# Substitutions in a minibinder against a four helix bundle protein

Target, a four helix bundle protein (possibly a single domain of it): MQNQFEKLAVWKKTHKLVLLIYKLTSKFPSIEKFSLTDQLRRATISVVANIVEGNIRQSKKEFLQFLYISKGSLEEVKYYLLLSRDLKYMSEIDYLEVQELANECGKIISGFIKYLKSKV

Starting minibinder, 69 residues: SELVRALAARFRKTAKEINETRDEIEEIEESEDEEGGEEKEEKKEELQAKLDALWPTAVALFSALYALQ

Co-folded model of the target and the binder:
Amino acid sequence: MQNQFEKLAVWKKTHKLVLLIYKLTSKFPSIEKFSLTDQLRRATISVVANIVEGNIRQSKKEFLQFLYISKGSLEEVKYYLLLSRDLKYMSEIDYLEVQELANECGKIISGFIKYLKSKV
Amino acid sequence: SELVRALAARFRKTAKEINETRDEIEEIEESEDEEGGEEKEEKKEELQAKLDALWPTAVALFSALYALQ
Repeated sequence: MQNQFEKLAVWKKTHKLVLLIYKLTSKFPSIEKFSLTDQLRRATISVVANIVEGNIRQSKKEFLQFLYISKGSLEEVKYYLLLSRDLKYMSEIDYLEVQELANECGKIISGFIKYLKSKV
Repeated sequence: SELVRALAARFRKTAKEINETRDEIEEIEESEDEEGGEEKEEKKEELQAKLDALWPTAVALFSALYALQ
């Protein structure tokens, strides 16, 4: 029950993050299509790809490895979001919304890591 | 379920292909002082077009996996 709810929270928040980033980057200038847009989308997909891969493995040890990799990719996402705001590709309001969502994803992933590391 | 595993396998393959395609582009960019620049530019554009097609697929697959959780 608890494990199921925490796992669903990870999926739910990271799914929202993917959708929001895809929406926001669709508005970036076409000159960035194969640069910043691509870099930010790649990092975002890496966050969720590692969640999917860890979940398939069914091993707690392997799941933890993939979740730590996912957290690393999320830090990369946060950097590209900051850069996107500083380059004026994203409004301050949109940046604050997506940055908060990315932070929430990090907290939820960290919470799930702590849960998996706890004694049975 | 077999459906979840099949979709996850497709998502993993798509995500891997995105990473490999991007790495190939970076290798071409790092070797720009070599001869054959026009062929390199055509290859890079081909890879970038491939990459652009892969993004909607990855998003759709993850959305489908989430819906089945």

The target site is almost entirely helical. It includes a hydrophobic stretch formed by Ile45, Val48, Ala49, Val52 and Ile56, with Trp11, His15, Val18 and Tyr22 on a neighbouring helix. Toward one end, the loop residue Phe34 adjoins a polar patch of Lys33, Asp38, Gln39, Arg41 and Arg42.

Each mutant carries one substitution in the running best, which at first is the starting design. All the structures, and every gain, loss or lack of change in binding, are computed estimates rather than measurements.

## 1. F62H

Could you check whether F62H is predicted to give the target a stronger partner than the starting design?

Prediction: No, a weaker one.

Position 62 lies in the binder's second helix, where the substitution exchanges a hydrophobic ring for a smaller, more polar one. Neither design can be placed reliably on the target, so there are no contacts to explain the decline. The starting design remains the running best.

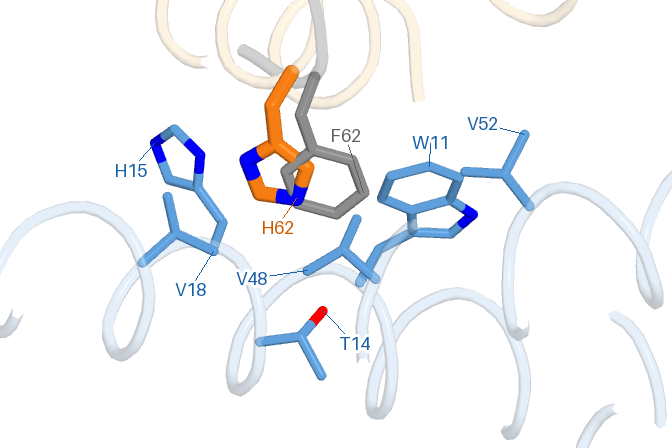
F62H, with the old side chain in gray, the new one in orange, and target residues including Trp11, His15, Val48 and Val52 in blue. Here and below, any dashes link polar atoms that lie close in one sampled model; only those that persist from model to model count as bonds in the text.

## 2. W55F

Is it true that W55F would impair recognition of the target in the model?

Prediction: Not true; recognition would improve greatly.

With Trp55 in its second helix, the binder has no well-defined position on the target. With Phe55 it finds one, resting the new ring against target Asp38, Arg41 and Arg42. A flat ring can lie along arginine side chains, and the smaller phenyl group may fit where tryptophan's double ring does not. W55F is carried forward.

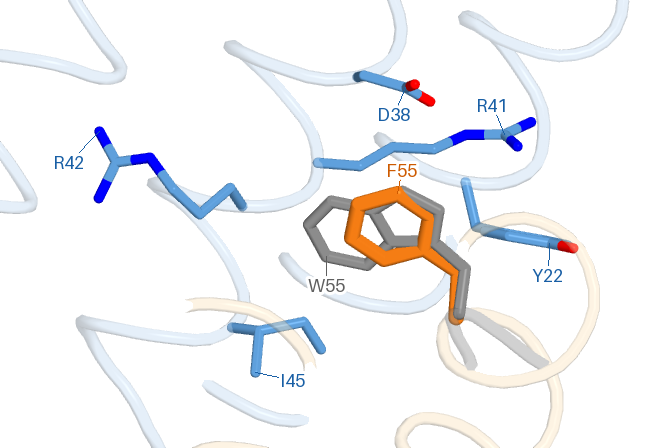
W55F beside target Tyr22, Asp38, Arg41, Arg42 and Ile45.

## 3. A15I

Would the A15I mutant be expected to bind less well than the running best?

Prediction: Yes, less well.

Ala15, in the binder's first helix, only grazes target Ile45 and Ala49, whereas Ile15 presses against both. Elsewhere, binder Arg12 loses its packing with target Val52 and Ile56, and binder Arg22 approaches the similarly charged target Arg42. New contacts by binder Ala8 and Leu51 evidently do not compensate. The branched side chain may be too bulky for the gap between the helices, so Ala15 stays.

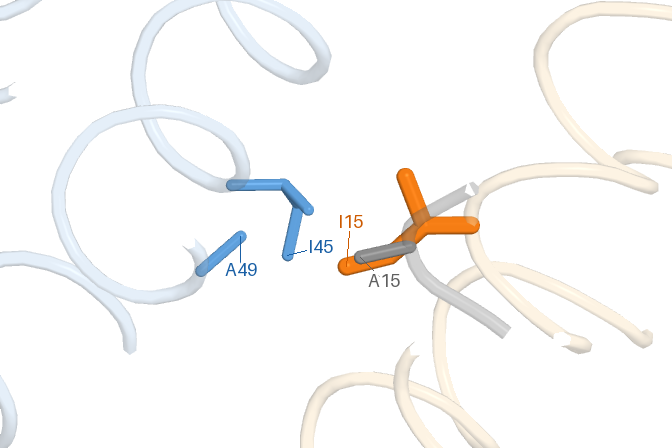
A15I with target Ile45 and Ala49.

## 4. F62M

Suppose F62M were present. Would the modelled binder become a poorer one?

Prediction: Yes, a poorer one.

In the running best, binder Phe62 nestles among target Trp11, His15, Val48 and Val52, bridging neighbouring helices. Met62 keeps His15 and Val48 and adds Val18, but gives up Trp11 and Val52. Binder Pro56 and Val59 also part from target Tyr22 and Val18, respectively. Since histidine fares worse here too, the pocket probably prefers a side chain that is both aromatic and nonpolar. Phe62 is retained.

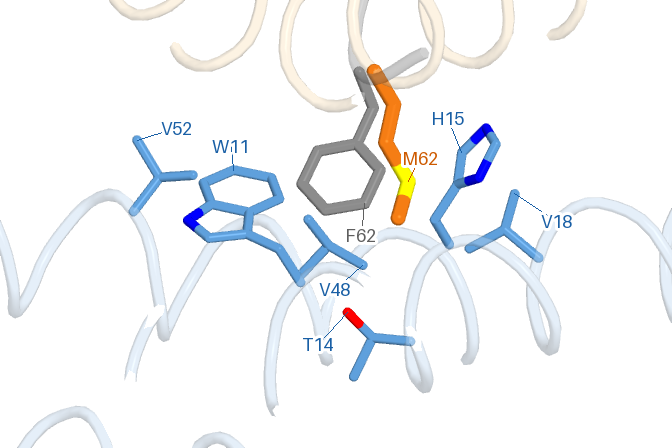
F62M among target Trp11, Thr14, His15, Val18, Val48 and Val52.

## 5. R22G

Is the R22G mutant predicted to be a stronger or weaker binder than the running best?

Prediction: Stronger.

Arg22, in the binder's first helix, lies against target Arg42, bringing positive side chains together. Gly22 makes only faint contact, and binder Asn19 now hydrogen bonds to Arg42. Farther along, binder Ala8 takes over contact with target Ile56 from binder Arg12, which also moves away from the positive target Arg57. Removing bulk and charge plausibly frees Arg42 for better partners, outweighing glycine's usual cost to a helix. R22G joins W55F in the running best.

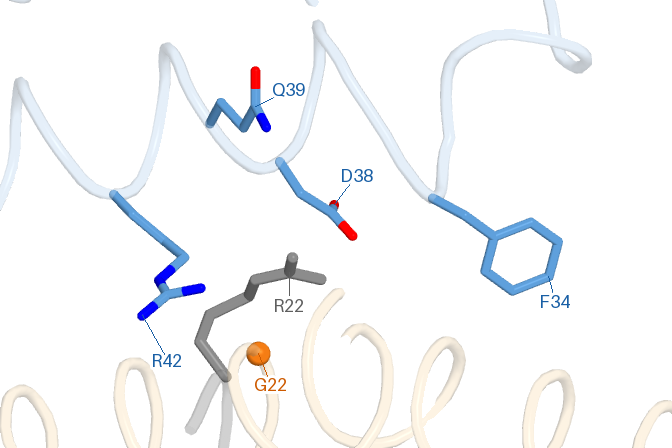
R22G near target Phe34, Asp38, Gln39 and Arg42.

## 6. L51P

Could you work out whether L51P gives the target a stronger predicted partner than the running best?

Prediction: No, a far weaker one.

Leu51, in the binder's second helix, leans on target Asp38, while Pro51 has no lasting contact. The hydrogen bond from binder Gln48 to Asp38 also disappears, although binder Asp52 gains a salt bridge to target Lys33. Proline lacks the backbone NH that helical hydrogen bonding needs, so it probably distorts the helix one turn from binder Phe55. Leu51 is kept.

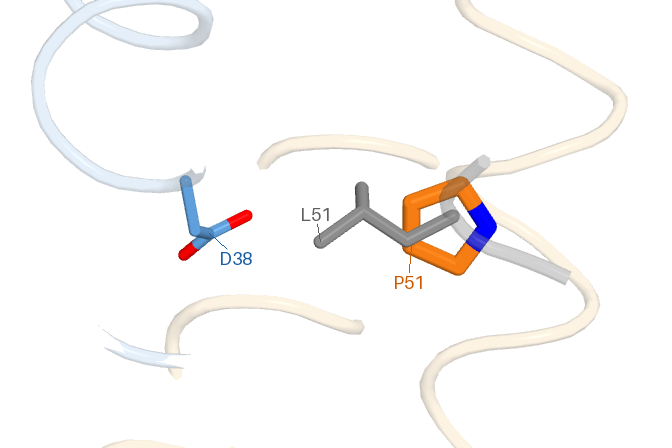
L51P with target Asp38.

## 7. F55I

Statement: F55I would impair the modelled recognition of the target. True?

Prediction: True, recognition would be severely impaired.

In the current running best, binder Phe55 sits against target Tyr22, Arg41 and Ile45. Ile55 holds Tyr22 and Arg41 but misses Ile45. Hydrogen bonds from binder Asn19 to target Arg42 and from binder Gln48 to target Asp38 are lost too. A short, branched side chain seems unable to fill the ring's space, despite being hydrophobic. Phe55 stays.

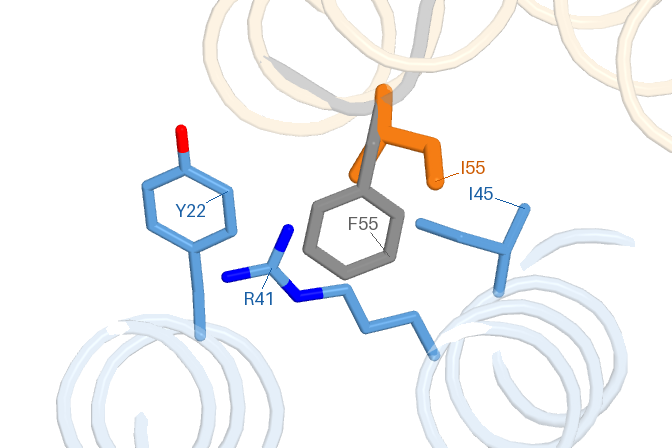
F55I beside target Tyr22, Arg41 and Ile45.

## 8. F55D

Would the F55D mutant be predicted to bind less well than the running best?

Prediction: Yes, far less well.

Binder Phe55 engages target Tyr22, Arg41 and Ile45, but with Asp55 the binder no longer has a dependable placement. Aspartate could in principle pair with Arg41, yet it offers little nonpolar surface and is costly to remove from water. This spot appears to need close packing more than an opposite charge. The running best is unchanged.

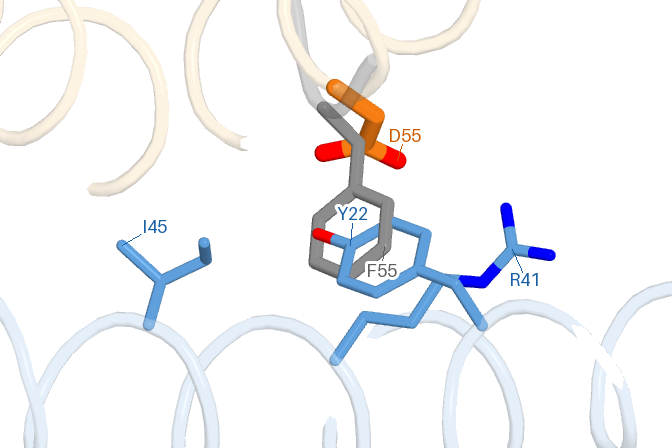
F55D with target Tyr22, Arg41 and Ile45.

## 9. F55L

Suppose the binder carried F55L. Would it be expected to become a poorer binder?

Prediction: Yes, a much poorer one.

Leu55 keeps the ring's contact with target Arg41 but loses Tyr22 and Ile45. As with isoleucine, binder Asn19 and Gln48 lose hydrogen bonds to the target. With tryptophan, isoleucine, aspartate and leucine all far behind phenylalanine, the likely requirement is a flat, nonpolar ring of limited size. Phe55 is retained.

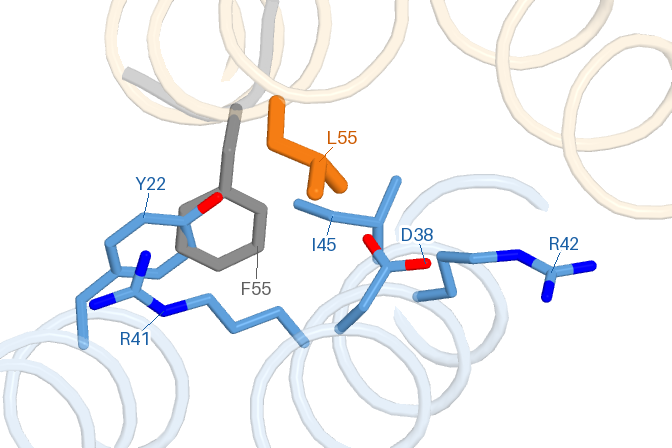
F55L near target Tyr22, Asp38, Arg41, Arg42 and Ile45.

## 10. E41M

Does the E41M mutant compute as a stronger or weaker binder than the running best?

Prediction: Neither, about on par with it.

Glu41, in the binder's second helix, has no persistent target contact. Met41 just brushes target Phe34, and binder Glu45 also comes to rest on that ring. The added contact is presumably too peripheral to matter, and the substitution is not carried forward.

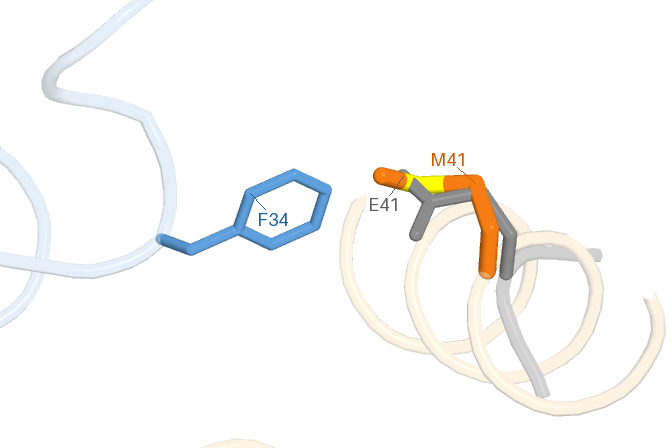
E41M with target Phe34.

## 11. F11H

Can you tell whether F11H is expected to give the target a stronger partner than the running best?

Prediction: No, a much weaker one.

Phe11, in the binder's first helix, covers target Val48, Ala49 and Val52. With His11, the binder's position on the target becomes uncertain. Those target side chains offer no hydrogen-bonding partner for histidine's nitrogens, which suggests that the ring needs to be nonpolar. Phe11 stays.

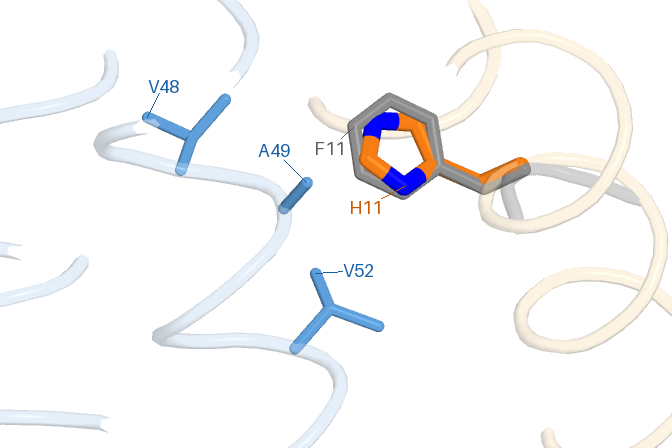
F11H laid onto the pose of the running best, with target Val48, Ala49 and Val52.

## 12. E29S

Statement: E29S would impair predicted recognition of the target. True?

Prediction: Not true; recognition stays about steady.

Glu29, in the binder's first helix, only skims target Phe34, and the shorter Ser29 makes no consistent contact. Binder Glu45 meanwhile settles against Phe34. Position 29 seems to contribute little with either side chain, and the running best keeps Glu29.

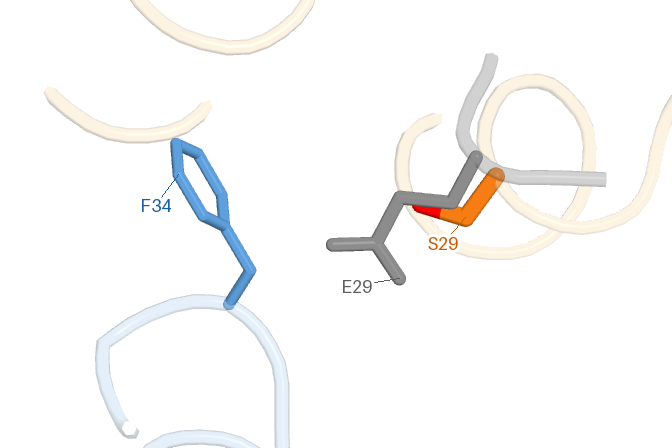
E29S with target Phe34.

## 13. G36E

Would the G36E mutant bind less well than the running best in the model?

Prediction: No, about as well.

Position 36 lies in the loop joining the binder's helices, and neither glycine nor glutamate engages the target from there. The loop apparently tolerates the added side chain and charge. Gly36 is kept.

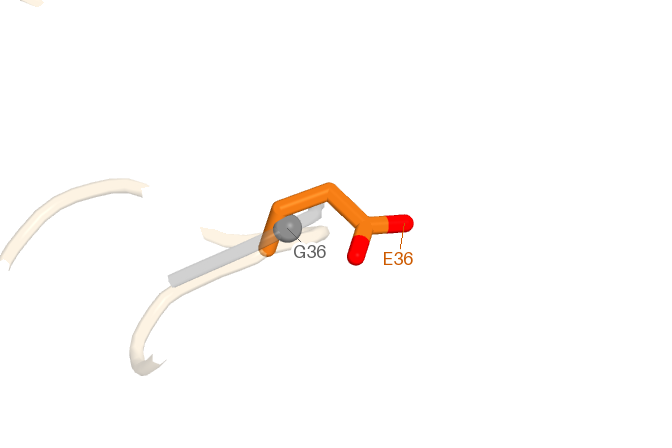
G36E, with no target residue near enough to be drawn.

## 14. E26D

Suppose E26D were introduced. Would the design be predicted to become a poorer binder?

Prediction: No, about as good as before.

Glu26, in the binder's first helix, forms a salt bridge with target Arg42. The shorter Asp26 preserves it and adds a hydrogen bond to target Gln39, while binder Ile18 slips off Arg42. The gain and loss may cancel, with the negative charge serving at either length. Glu26 remains.

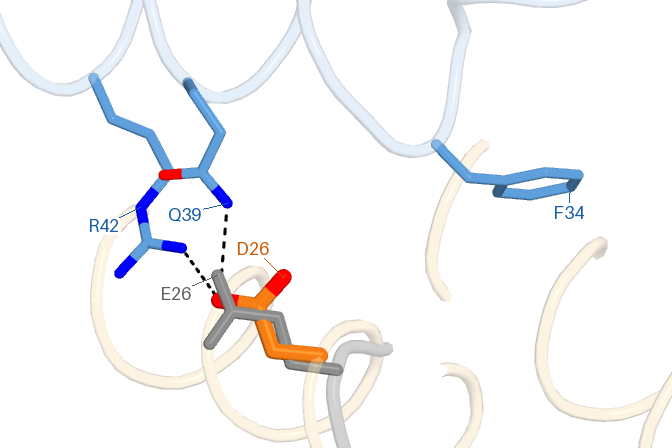
E26D beside target Phe34, Gln39 and Arg42.

## 15. E45I

Is the E45I mutant expected to be a stronger or weaker binder than the running best?

Prediction: Neither, they are roughly level.

Glu45, in the binder's second helix, makes a salt bridge with target Lys33. Isoleucine there finds no stable partner, and binder Lys44 loses touch with target Phe34. Salt bridges at the rim of an interface compete with water and often add little, which may explain the tolerance. The substitution is not kept.

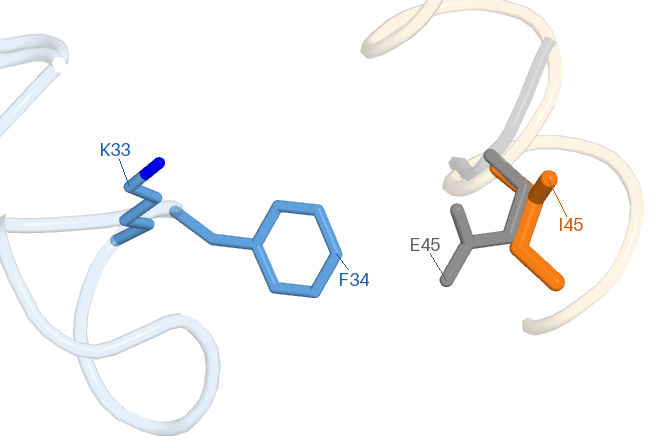
E45I with target Lys33 and Phe34.

## 16. Q69N

Could you check whether Q69N gives the target a stronger modelled partner than the running best?

Prediction: No, a weaker one.

Gln69, at the binder's C-terminus, lies against target Trp11. Asn69 is one carbon shorter and only grazes Trp11 and target Leu8. Binder Leu65 also leaves target Val52, binder Asn19 loses a hydrogen bond to target Arg42, and binder Arg12 returns near the positive target Arg57. Glutamine's extra reach may help seat this end of the binder, although the contacts do not show why distant residues shift. Gln69 stays.

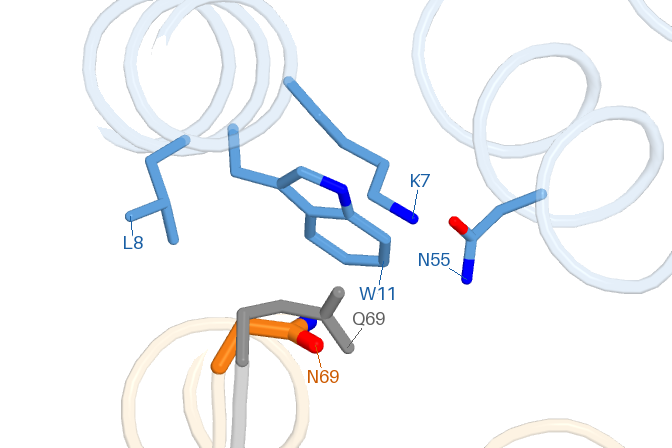
Q69N near target Lys7, Leu8, Trp11 and Asn55.

## What this target wants from a binder

The best design overall combines W55F and R22G. It has a confidently modelled interface and is predicted to bind far better than the starting design.

Its sequence: SELVRALAARFRKTAKEINETGDEIEEIEESEDEEGGEEKEEKKEELQAKLDALFPTAVALFSALYALQ

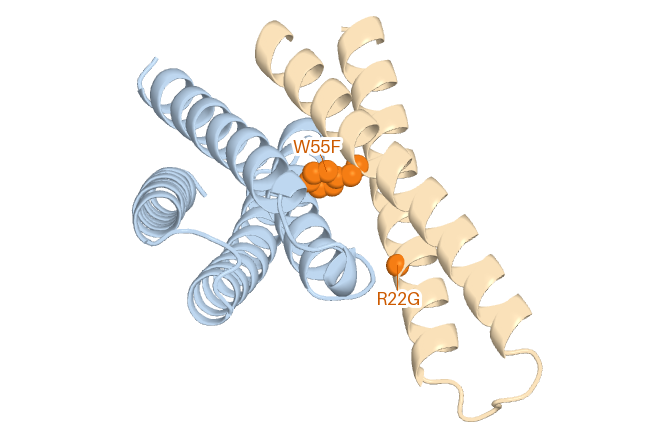
The whole final complex, with the target in pale blue, the binder in pale orange, and the substitutions W55F and R22G as orange spheres.

The predictions favor an interface built around phenylalanines at binder positions 11, 55 and 62. Phe11 covers target Val48, Ala49 and Val52; Phe55 fits against target Tyr22, Arg41 and Ile45; and Phe62 spans target Trp11, His15, Val48 and Val52. Every alternative tried at these positions lowers predicted binding, including other hydrophobic side chains at 55 and 62.

Around those rings, the predictions prefer alanine to isoleucine at binder position 15, leucine to proline at 51, and glutamine to asparagine at 69. Near target Arg42 they prefer glycine to arginine at binder position 22, with binder Asn19, Asp23 and Glu26 supplying hydrogen bonds and salt bridges. Aspartate serves about equally at 26, and the substitutions tried at peripheral positions 29, 36, 41 and 45 make little difference.

On this computed evidence, avoid polar or reshaped side chains at the ring positions, extra bulk facing target Ile45 and Ala49 from position 15, a large positive side chain beside target Arg42, and proline at binder position 51.